The starting design was a nanobody modelled against a TfoX N-terminal domain-containing protein from Bythopirellula.

Target sequence: MFGGVCFMANGNMCVGAWKGSLVVRLARKKHDETQSETHVRPMDITGKVMRGWALVESAGIKSGSVLKSWVHRAAKFAELLPAK

Starting nanobody: QVQLVESGGGLVQAGGSLRLSCGASGTSYIPYNMGWYRQASGKQRELVASIFFLGIPYYADSVKGRFTISRDNAKNTVYLQMNSLKPEDTAVYYCKAEEQTDEEDIDYWGQGTQVTVSS

In silico complex, binder last:
């Protein structure tokens, strides 16, 4: 069964859940900076590393305030994308 | 590169059902998003439903509760189950796949399949 929590902005995926990790989409140009953050891993579930996207491990989202921060960052980026 | 082939369209009476399929070929990777758009005669192409590679769906308000999107990542195929069809659903239905290269996002479109709902 497919499952997960997903927030969408204008038809664009903003955040999702995958096996206890948070999937977030952020700016492609910030990819390397984001990957240097604690508990962040490359988003490669599709079979390749997707630049701009990140997996945040469960250890990095234990705090509600930290989780909320990731969600706000992703939502803010998604609002800049063209509507679908 | 990526080619999308739709199938399953046709003529159906109001209240009936159809199931559309769209297979993606030409990629070693799973497109991060796949979905369906439709274009009725004289109208703009509009989003019907989309589904993220993790199976998270999104639906236009006009089809919620009647249409169900699903995907099989092993086959790179997306399905649209259309129930309780109305004449207003008559349109050409286009499959879309969203993929990412190192430099940009790329959208791929199918050639479309006609769905006609008679009253």
């Amino acid at each position: 069964m497919f499952g997960g929590v997903c927030f969408m902005a204008n038809g664009n995926m903003c955040v999702g859940a995958w096996k206890g990790s948070l999937v977030v989409r952020l700016a492609r140009k910030k990819h390397d900076e984001t990957q240097s953050e604690t508990h962040v891993r490359p988003m490669d579930i599709t079979g390749k590393v997707m630049r701009g996207w990140a997996l945040v491990e469960s250890a990095g989202i234990k705090s509600g305030s930290v989780l909320k921060s990731w969600v706000h960052r992703a939502a803010k980026f998604a609002e800049l994308l063209p509507a679908k | 590169q990526v080619q999308l082939v739709e199938s399953g369209g046709g003529l159906v009476q109001a209240g009936g059902s159809l199931r559309l399929s769209c297979g993606a070929s030409g990629t070693s990777y799973i497109p991060y998003n796949m979905g369906w758009y439709r274009q009725a005669s004289g109208k703009q192409r509009e989003l019907v439903a989309s589904i993220f590679f993790l199976g998270i769906p999104y639906y236009a308000d006009s089809v919620k509760g009647r249409f169900t999107i699903s995907r099989d990542n092993a086959k790179n195929t997306v399905y649209l189950q259309m129930n309780s069809l109305k004449p207003e659903d008559t349109a050409v239905y286009y499959c879309k796949a969203e993929e990412q290269t190192d430099e940009e996002d790329i959208d791929y479109w199918g050639q479309g399949t006609q769905v006609t709902v008679s009253s």

Residues are numbered sequentially along each chain, not by an antibody scheme. The binder's CDR1 lay along the target loop from Thr46 to Met50. CDR2 covered a largely hydrophobic patch including target Met13, Trp18, Ile45 and Trp53, while the acidic CDR3 faced target Arg25, Arg28, Lys48 and Lys84.

All structures and effects on binding described here came from computation, not experiment. Each design was made from, and compared with, the best one so far, called the reference.

## Design 1: positions 29 and 100

The first replacements were Tyr29Ser and Gln100Ser. Tyr29 had rested against target Gly47 and Lys48; Gln100 had touched target Arg28 and Met50 and hydrogen-bonded to Lys48 and Arg51. Given this pair, the model expected improved binding, and the design became the reference.

Ser29 kept the tyrosine's partners, while Ser100 retained only Met50. Binder Asp102 gained a backbone hydrogen bond to target Val49 and a salt bridge to Arg51, so smaller side chains may have let CDR3 settle closer.

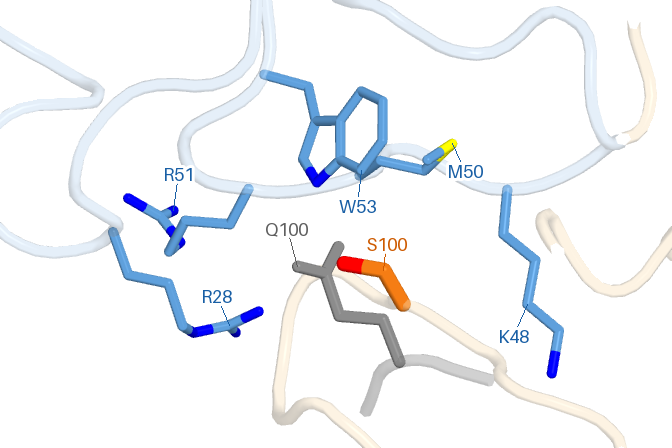
Gln100Ser beside target Arg28, Lys48, Met50 and Arg51, with the old side chain gray, the new one orange and target residues blue. Each close-up shows one of several predicted models, with close polar atoms joined by dashes; only those that persist from model to model count as bonds in the text.

## Design 2: positions 52 and 101

Phe52Lys altered a residue touching target Met13, and Thr101Asn one touching target Lys48 and bonded through its backbone to Arg28. Benchmarked against the reference, the variant ranked far lower for predicted binding.

No reliable complex emerged. Lysine may have been unwelcome on this positively charged target, but either replacement could have been responsible.

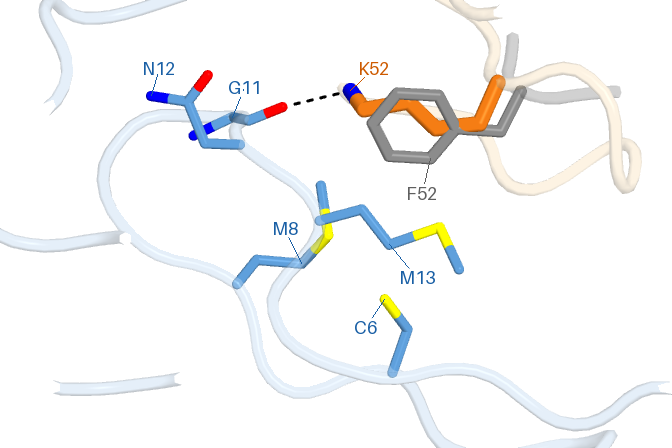
Phe52Lys near target Cys6, Met8 and Met13.

## Design 3: positions 32 and 102

Tyr32Trp enlarged a ring lying against target Met50 and Trp53. Asp102Tyr removed the salt bridge to target Arg51. Following these replacements, the nanobody was predicted to bind more strongly, and both were carried forward.

Trp32 additionally reached target Met13 and Arg25. Tyr102 kept the backbone bonds to target Arg28 and Val49 and lay against His31 and Arg51. Broader aromatic contact plausibly outweighed the lost ion pair, since exposed charges are already well satisfied by water.

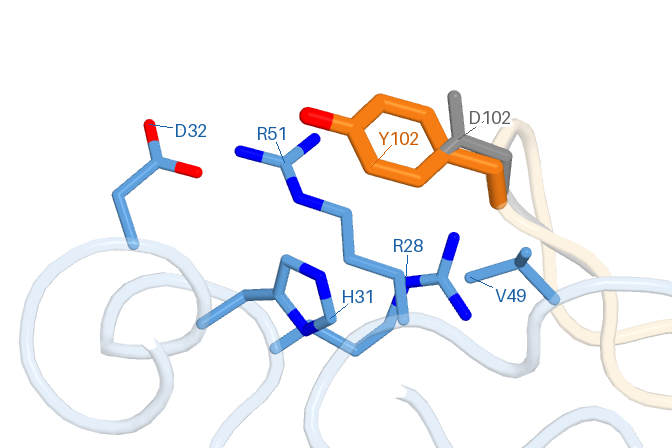
Asp102Tyr among target Arg28, His31, Val49 and Arg51.

## Design 4: positions 29, 32 and 102

Ser29Tyr, Trp32Tyr and Tyr102Asp restored starting residues beside target Lys48, Met50 and Arg51, respectively. Scoring the combination suggested poorer binding.

Tyr29 added no partners, Tyr32 lost target Met13 and Arg25, and Asp102 regained its salt bridge but lost His31. The smaller contact surface probably mattered, though no single reversal could be blamed.

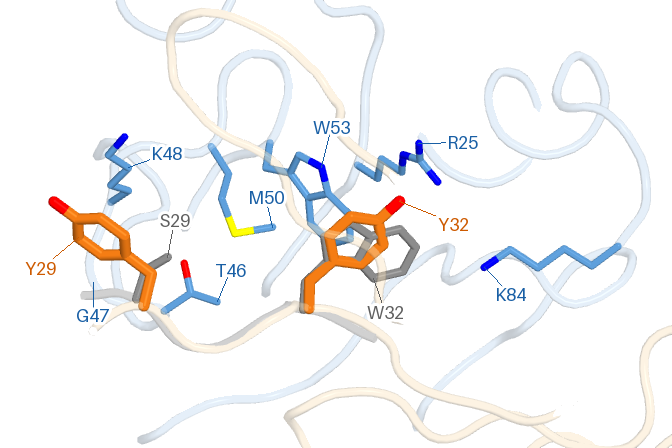
Trp32Tyr and Ser29Tyr near target Arg25, Lys48, Met50 and Trp53.

## Design 5: positions 52 and 102

Phe52Glu removed a ring from target Met13 and Trp53, and Tyr102Asp removed one from target His31 and Arg51. With both replacements, the model expected diminished binding.

Glu52 touched target Cys6 and Met13 but not Trp53, while Asp102 paired with Arg51. That salt bridge apparently did not repay the combined loss of aromatic surface.

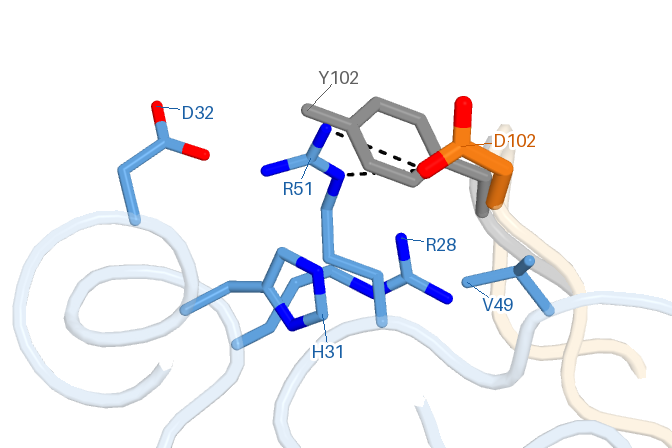
Tyr102Asp beside target Arg28, His31 and Arg51.

## Design 6: positions 99 and 102

Glu99Asp shortened a residue with no steady contact in the reference. Tyr102Phe removed the hydroxyl from the ring beside target His31 and Arg51. This variant ranked below the reference for predicted binding.

Asp99 formed a salt bridge with target Lys48, and Phe102 kept the tyrosine's partners. Elsewhere, contacts with target Arg25, Thr46 and Lys84 were lost and others gained, leaving no clear explanation.

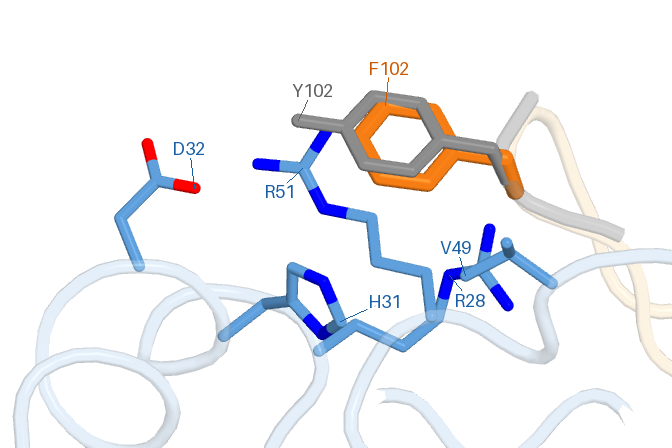
Tyr102Phe beside target His31, Val49 and Arg51.

## Design 7: positions 31, 52 and 102

Pro31Leu, at a position without steady target contact, joined Phe52Glu and Tyr102Asp, which again removed the rings beside target Met13 and His31. The resulting nanobody was predicted to bind about as strongly as before, and the reference stayed.

Only Leu31 distinguished it from design 5, so leucine appeared to offset that loss. It made no steady contact itself; releasing proline's backbone constraint may have helped CDR1.

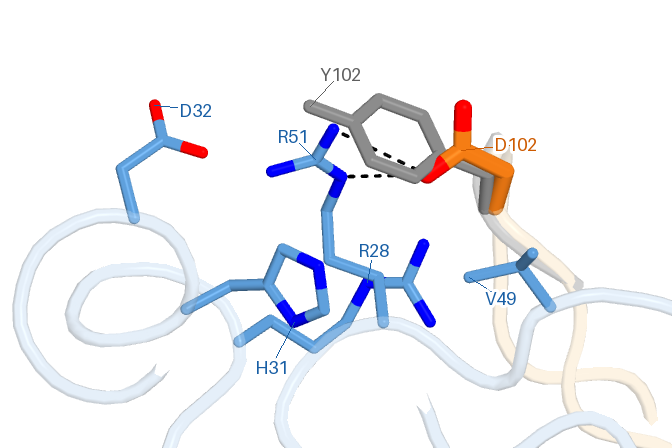
Tyr102Asp near target His31, Val49 and Arg51.

## Design 8: positions 52 and 104

Phe52Ile changed the ring against target Met13 and Trp53, and Glu104Asp shortened a residue that only grazed target Arg28. Scoring suggested essentially unchanged binding, and neither was kept.

Ile52 touched target Met8 and Met13, while Asp104 remained peripheral. Position 52 apparently did not require an aromatic ring.

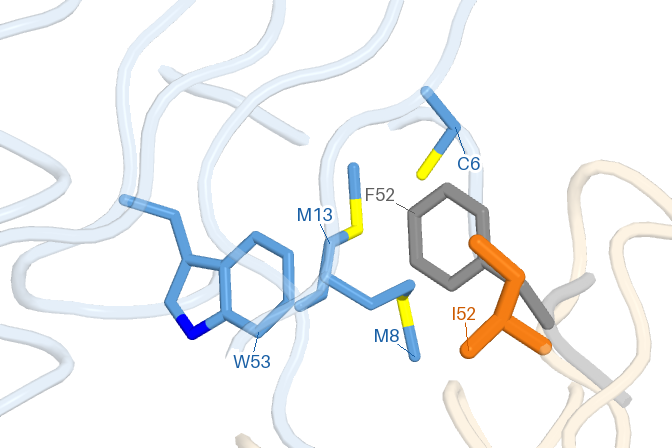
Phe52Ile among target Met8, Met13 and Trp53.

## Design 9: positions 29, 101 and 103

Ser29Asn altered the residue against target Gly47 and Lys48. Thr101Ser and Glu103Thr altered residues whose backbones bonded to target Arg28. Given these replacements, the model expected weaker binding.

The Arg28 bonds survived and Ser101 added a backbone bond to target Arg51, but Asn29 lost Gly47. The contacts hardly explained the decline; removing an acid near target arginines may have contributed.

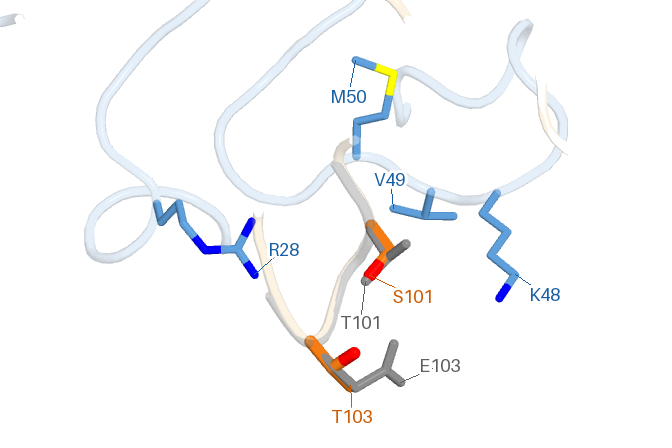
Thr101Ser and Glu103Thr near target Arg28, Lys48 and Val49.

## Design 10: positions 30 and 100

Ile30Val trimmed the side chain against target Thr46, and Ser100Asp put a charge beside target Met50. Against the reference, the variant ranked far lower for predicted binding.

Val30 kept its backbone bond to Thr46 but lost the side-chain contact. Asp100 gained a salt bridge to target Arg28 and a hydrogen bond to Trp53. Stripping water from a carboxylate may have cost more than these bonds returned, although the valine could also have been responsible.

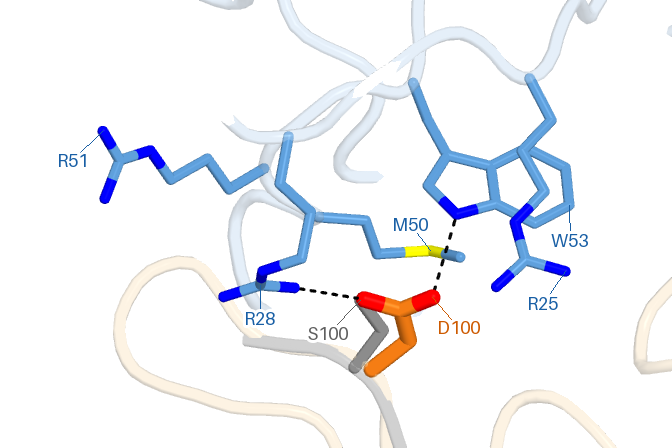
Ser100Asp among target Arg28, Met50 and Trp53.

## Design 11: positions 30 and 101

Ile30Leu reshaped the residue against target Thr46, and Thr101Ser removed a methyl group beside target Lys48. Following both, predicted binding was about as strong as before, and the reference was retained.

Both positions kept their contacts. Leucine, unlike valine, still lay against Thr46, suggesting that reach mattered more than branching.

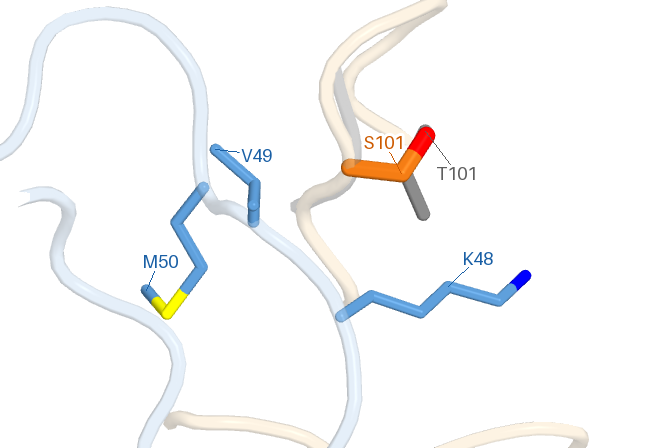
Thr101Ser beside target Lys48, Val49 and Met50.

## Design 12: positions 31, 32 and 52

Pro31Leu, which lacked steady contact, was combined with Trp32Lys and Phe52Glu. Trp32 had touched target Met13, Arg25, Met50 and Trp53, and Phe52 had touched Met13 and Trp53. Scoring suggested better binding, and this design became the reference.

Lys32 lay against target Met50 and Trp53, presumably through its hydrocarbon stem, despite the like charges of Arg25 and Lys84 nearby. Glu52 touched target Met8 and Met13. Binder Phe53 newly reached target Met13 and Trp53, and binder Leu54 reached Met13. Removing bulky rings may have let CDR2 seat more fully, but credit belonged to the combination.

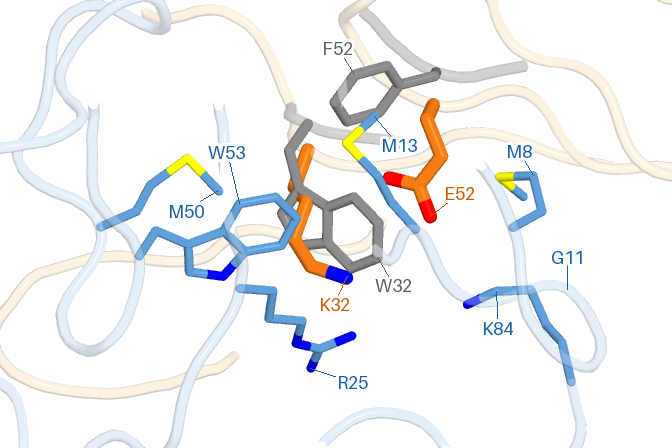
Trp32Lys and Phe52Glu near target Met8, Met13, Arg25, Met50 and Trp53.

## Design 13: positions 53 and 58

Phe53Gln changed a ring surrounded by target Met13, Met43, Ile45, Thr46 and Trp53. Tyr58Ser shortened a residue against target Asn10 and Gly11. For this pair, the model expected greatly diminished binding.

The complex could not be placed with confidence. A polar amide probably suited the hydrophobic pocket poorly, though Tyr58 was lost too.

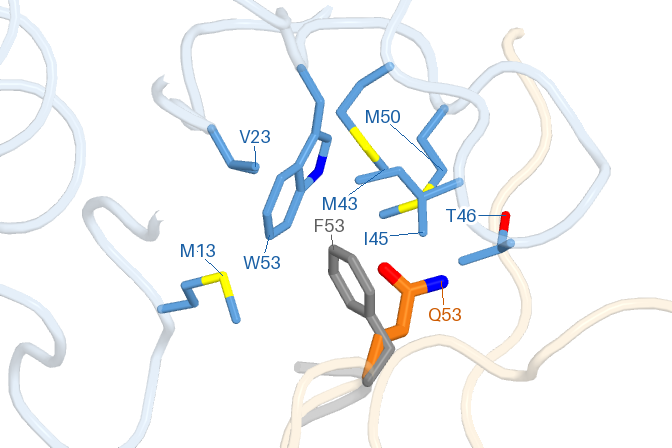
Phe53Gln, laid onto the reference pose, among target Met13, Met43, Ile45 and Trp53.

## Design 14: positions 50 and 53

Ser50Ala altered a residue that only brushed target Gly11 and Lys84, while Phe53Tyr added a hydroxyl to the ring in the hydrophobic pocket. The variant ranked far below the reference for predicted binding.

Again the pose was uncertain. Since binder Ser50 was peripheral, a crowded or unsatisfied hydroxyl seemed the likelier cause.

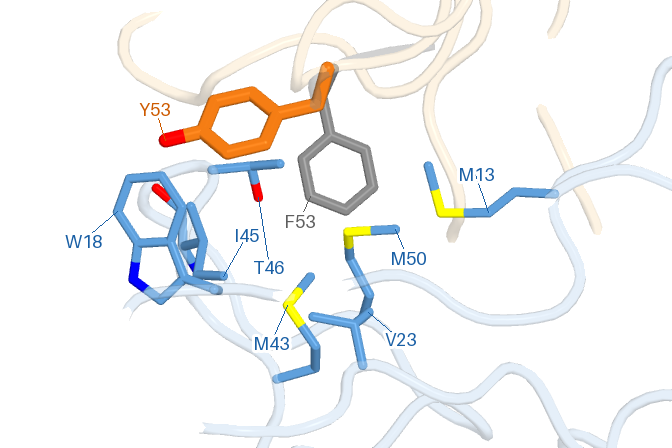
Phe53Tyr, laid onto the reference pose, near target Met13, Val23, Met43 and Ile45.

## Design 15: positions 33, 50 and 101

Asn33Glu and Ser50Glu changed residues at the fringe of target Lys84, and Thr101Phe enlarged one against target Lys48. Following these replacements, the nanobody was predicted to bind much more weakly.

Both glutamates formed salt bridges with Lys84, but binder Glu98 lost its own, and Phe101 lost Lys48. The clustered acids may have competed for the lysine and repelled each other.

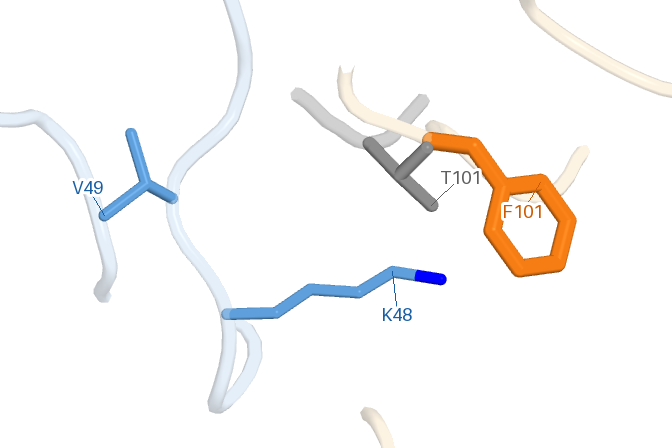
Thr101Phe beside target Lys48 and Val49.

## Design 16: positions 33, 52 and 53

Asn33Asp, near target Lys84, accompanied Glu52Ile, against target Met8 and Met13, and Phe53Tyr in the hydrophobic pocket. Scoring suggested far poorer binding.

No dependable pose was found. Isoleucine had been tolerated at position 52 in design 8, so suspicion fell mainly on Tyr53, shared with design 14.

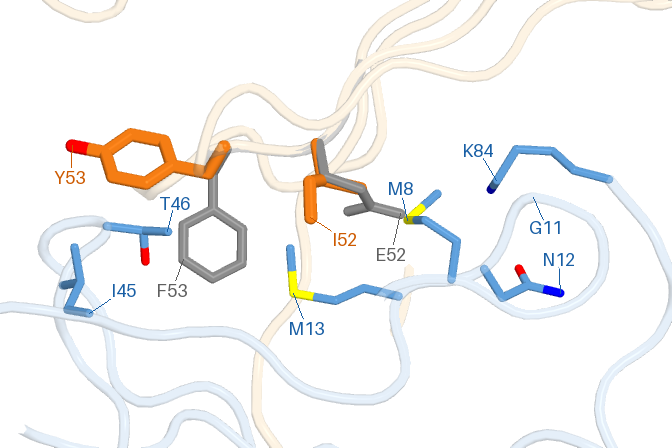
Glu52Ile and Phe53Tyr, laid onto the reference pose, near target Met8, Met13 and Ile45.

## Design 17: positions 29 and 56

Ser29Asn changed the residue against target Lys48, and Ile56Tyr the one against target Phe7 and Met8. Given these, the model expected essentially unaltered binding, and neither was adopted.

Asn29 added target Gly47. Tyr56 added target Met13 and Gly16 and hydrogen-bonded to the backbone of Ala17. Why the extra contacts brought no gain was unclear.

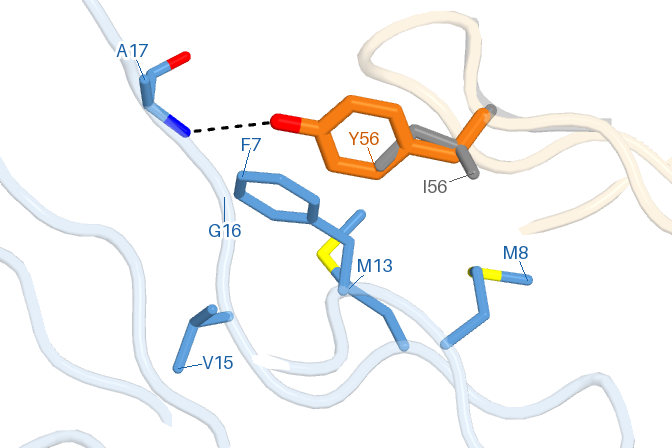
Ile56Tyr among target Phe7, Met8, Met13 and Ala17.

## Design 18: positions 32, 102 and 105

Lys32Leu changed the residue against target Met50 and Trp53, Tyr102Asp removed the ring beside target His31 and Arg51, and Asp105Gln neutralized a salt-bridge partner of target Arg28. The variant ranked far lower than the reference for predicted binding.

The model offered no trustworthy arrangement. Asp102 had appeared in well-defined complexes before, which pointed toward Leu32, Gln105 or the combination.

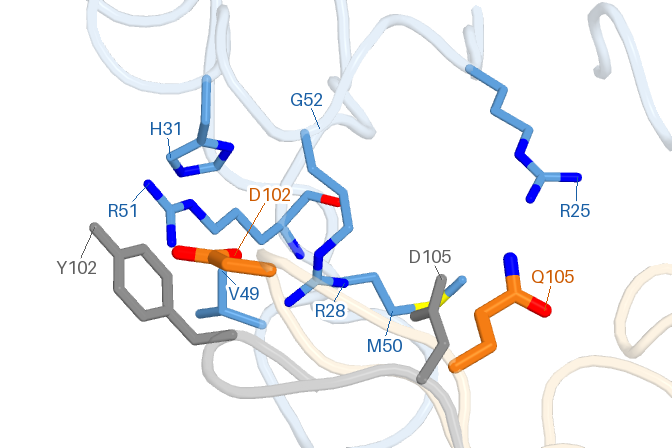
Tyr102Asp and Asp105Gln, laid onto the reference pose, near target Arg25, Arg28, His31 and Arg51.

## Design 19: positions 56 and 102

Ile56Thr shrank the residue against target Phe7 and Met8, and Tyr102Phe removed the hydroxyl near target His31 and Arg51. This nanobody was predicted to bind about as strongly as the reference, which was kept.

Thr56 retained only Met8, while Phe102 preserved the tyrosine's contacts. The hydroxyl seemed dispensable here, hinting that the decline in design 6 involved Asp99 or the different background.

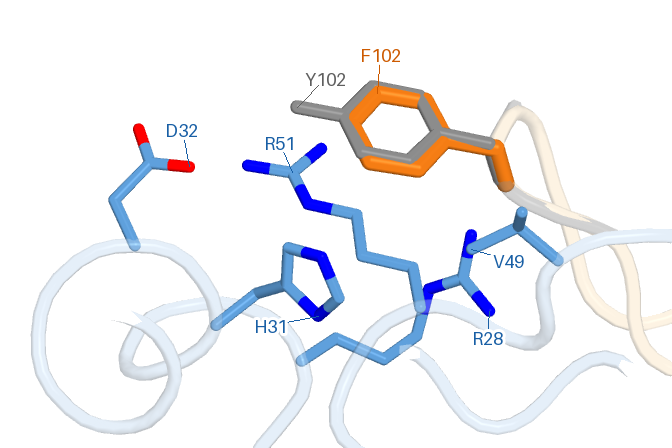
Tyr102Phe near target Arg28, His31 and Arg51.

## What the predictions favored

The best overall was design 12, carrying Tyr29Ser, Pro31Leu, Tyr32Lys, Phe52Glu, Gln100Ser and Asp102Tyr. Its interface was confidently modelled, and its predicted binding far exceeded that of the starting design.

Final sequence: QVQLVESGGGLVQAGGSLRLSCGASGTSSILKNMGWYRQASGKQRELVASIEFLGIPYYADSVKGRFTISRDNAKNTVYLQMNSLKPEDTAVYYCKAEESTYEEDIDYWGQGTQVTVSS

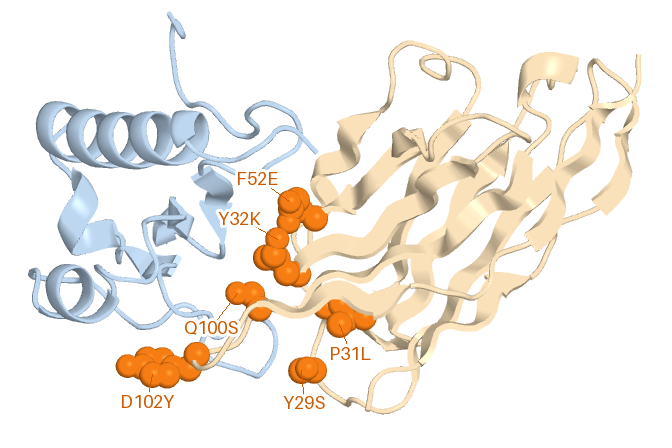
The final complex, with the target pale blue, the binder pale orange and side chains differing from the start as orange spheres.

The predictions favored a hydrophobic CDR2 core, with binder Phe53 among target Met13, Met43, Ile45 and Trp53, and Leu54 alongside. In CDR1 they favored isoleucine or leucine at 30 against target Thr46, leucine at 31, and tryptophan or, together with Leu31 and Glu52, lysine at 32 over target Met50 and Trp53. Binder positions 52 and 56 accepted varied side chains.

In CDR3 they favored a small neutral residue at 100, threonine or serine at 101, and an aromatic ring at 102 against target His31 and Arg51. Backbone bonds to target Arg28 and Val49 held this loop, while binder Glu98, Glu99 and Asp105 paired with target Lys84, Lys48 and Arg28, respectively.

The features to avoid, each seen only alongside other replacements, were polar groups at binder position 53, lysine at 52, aspartate at 100, phenylalanine at 101 and extra acids crowded around target Lys84. On this basic surface, the predictions favored close fit over additional salt bridges.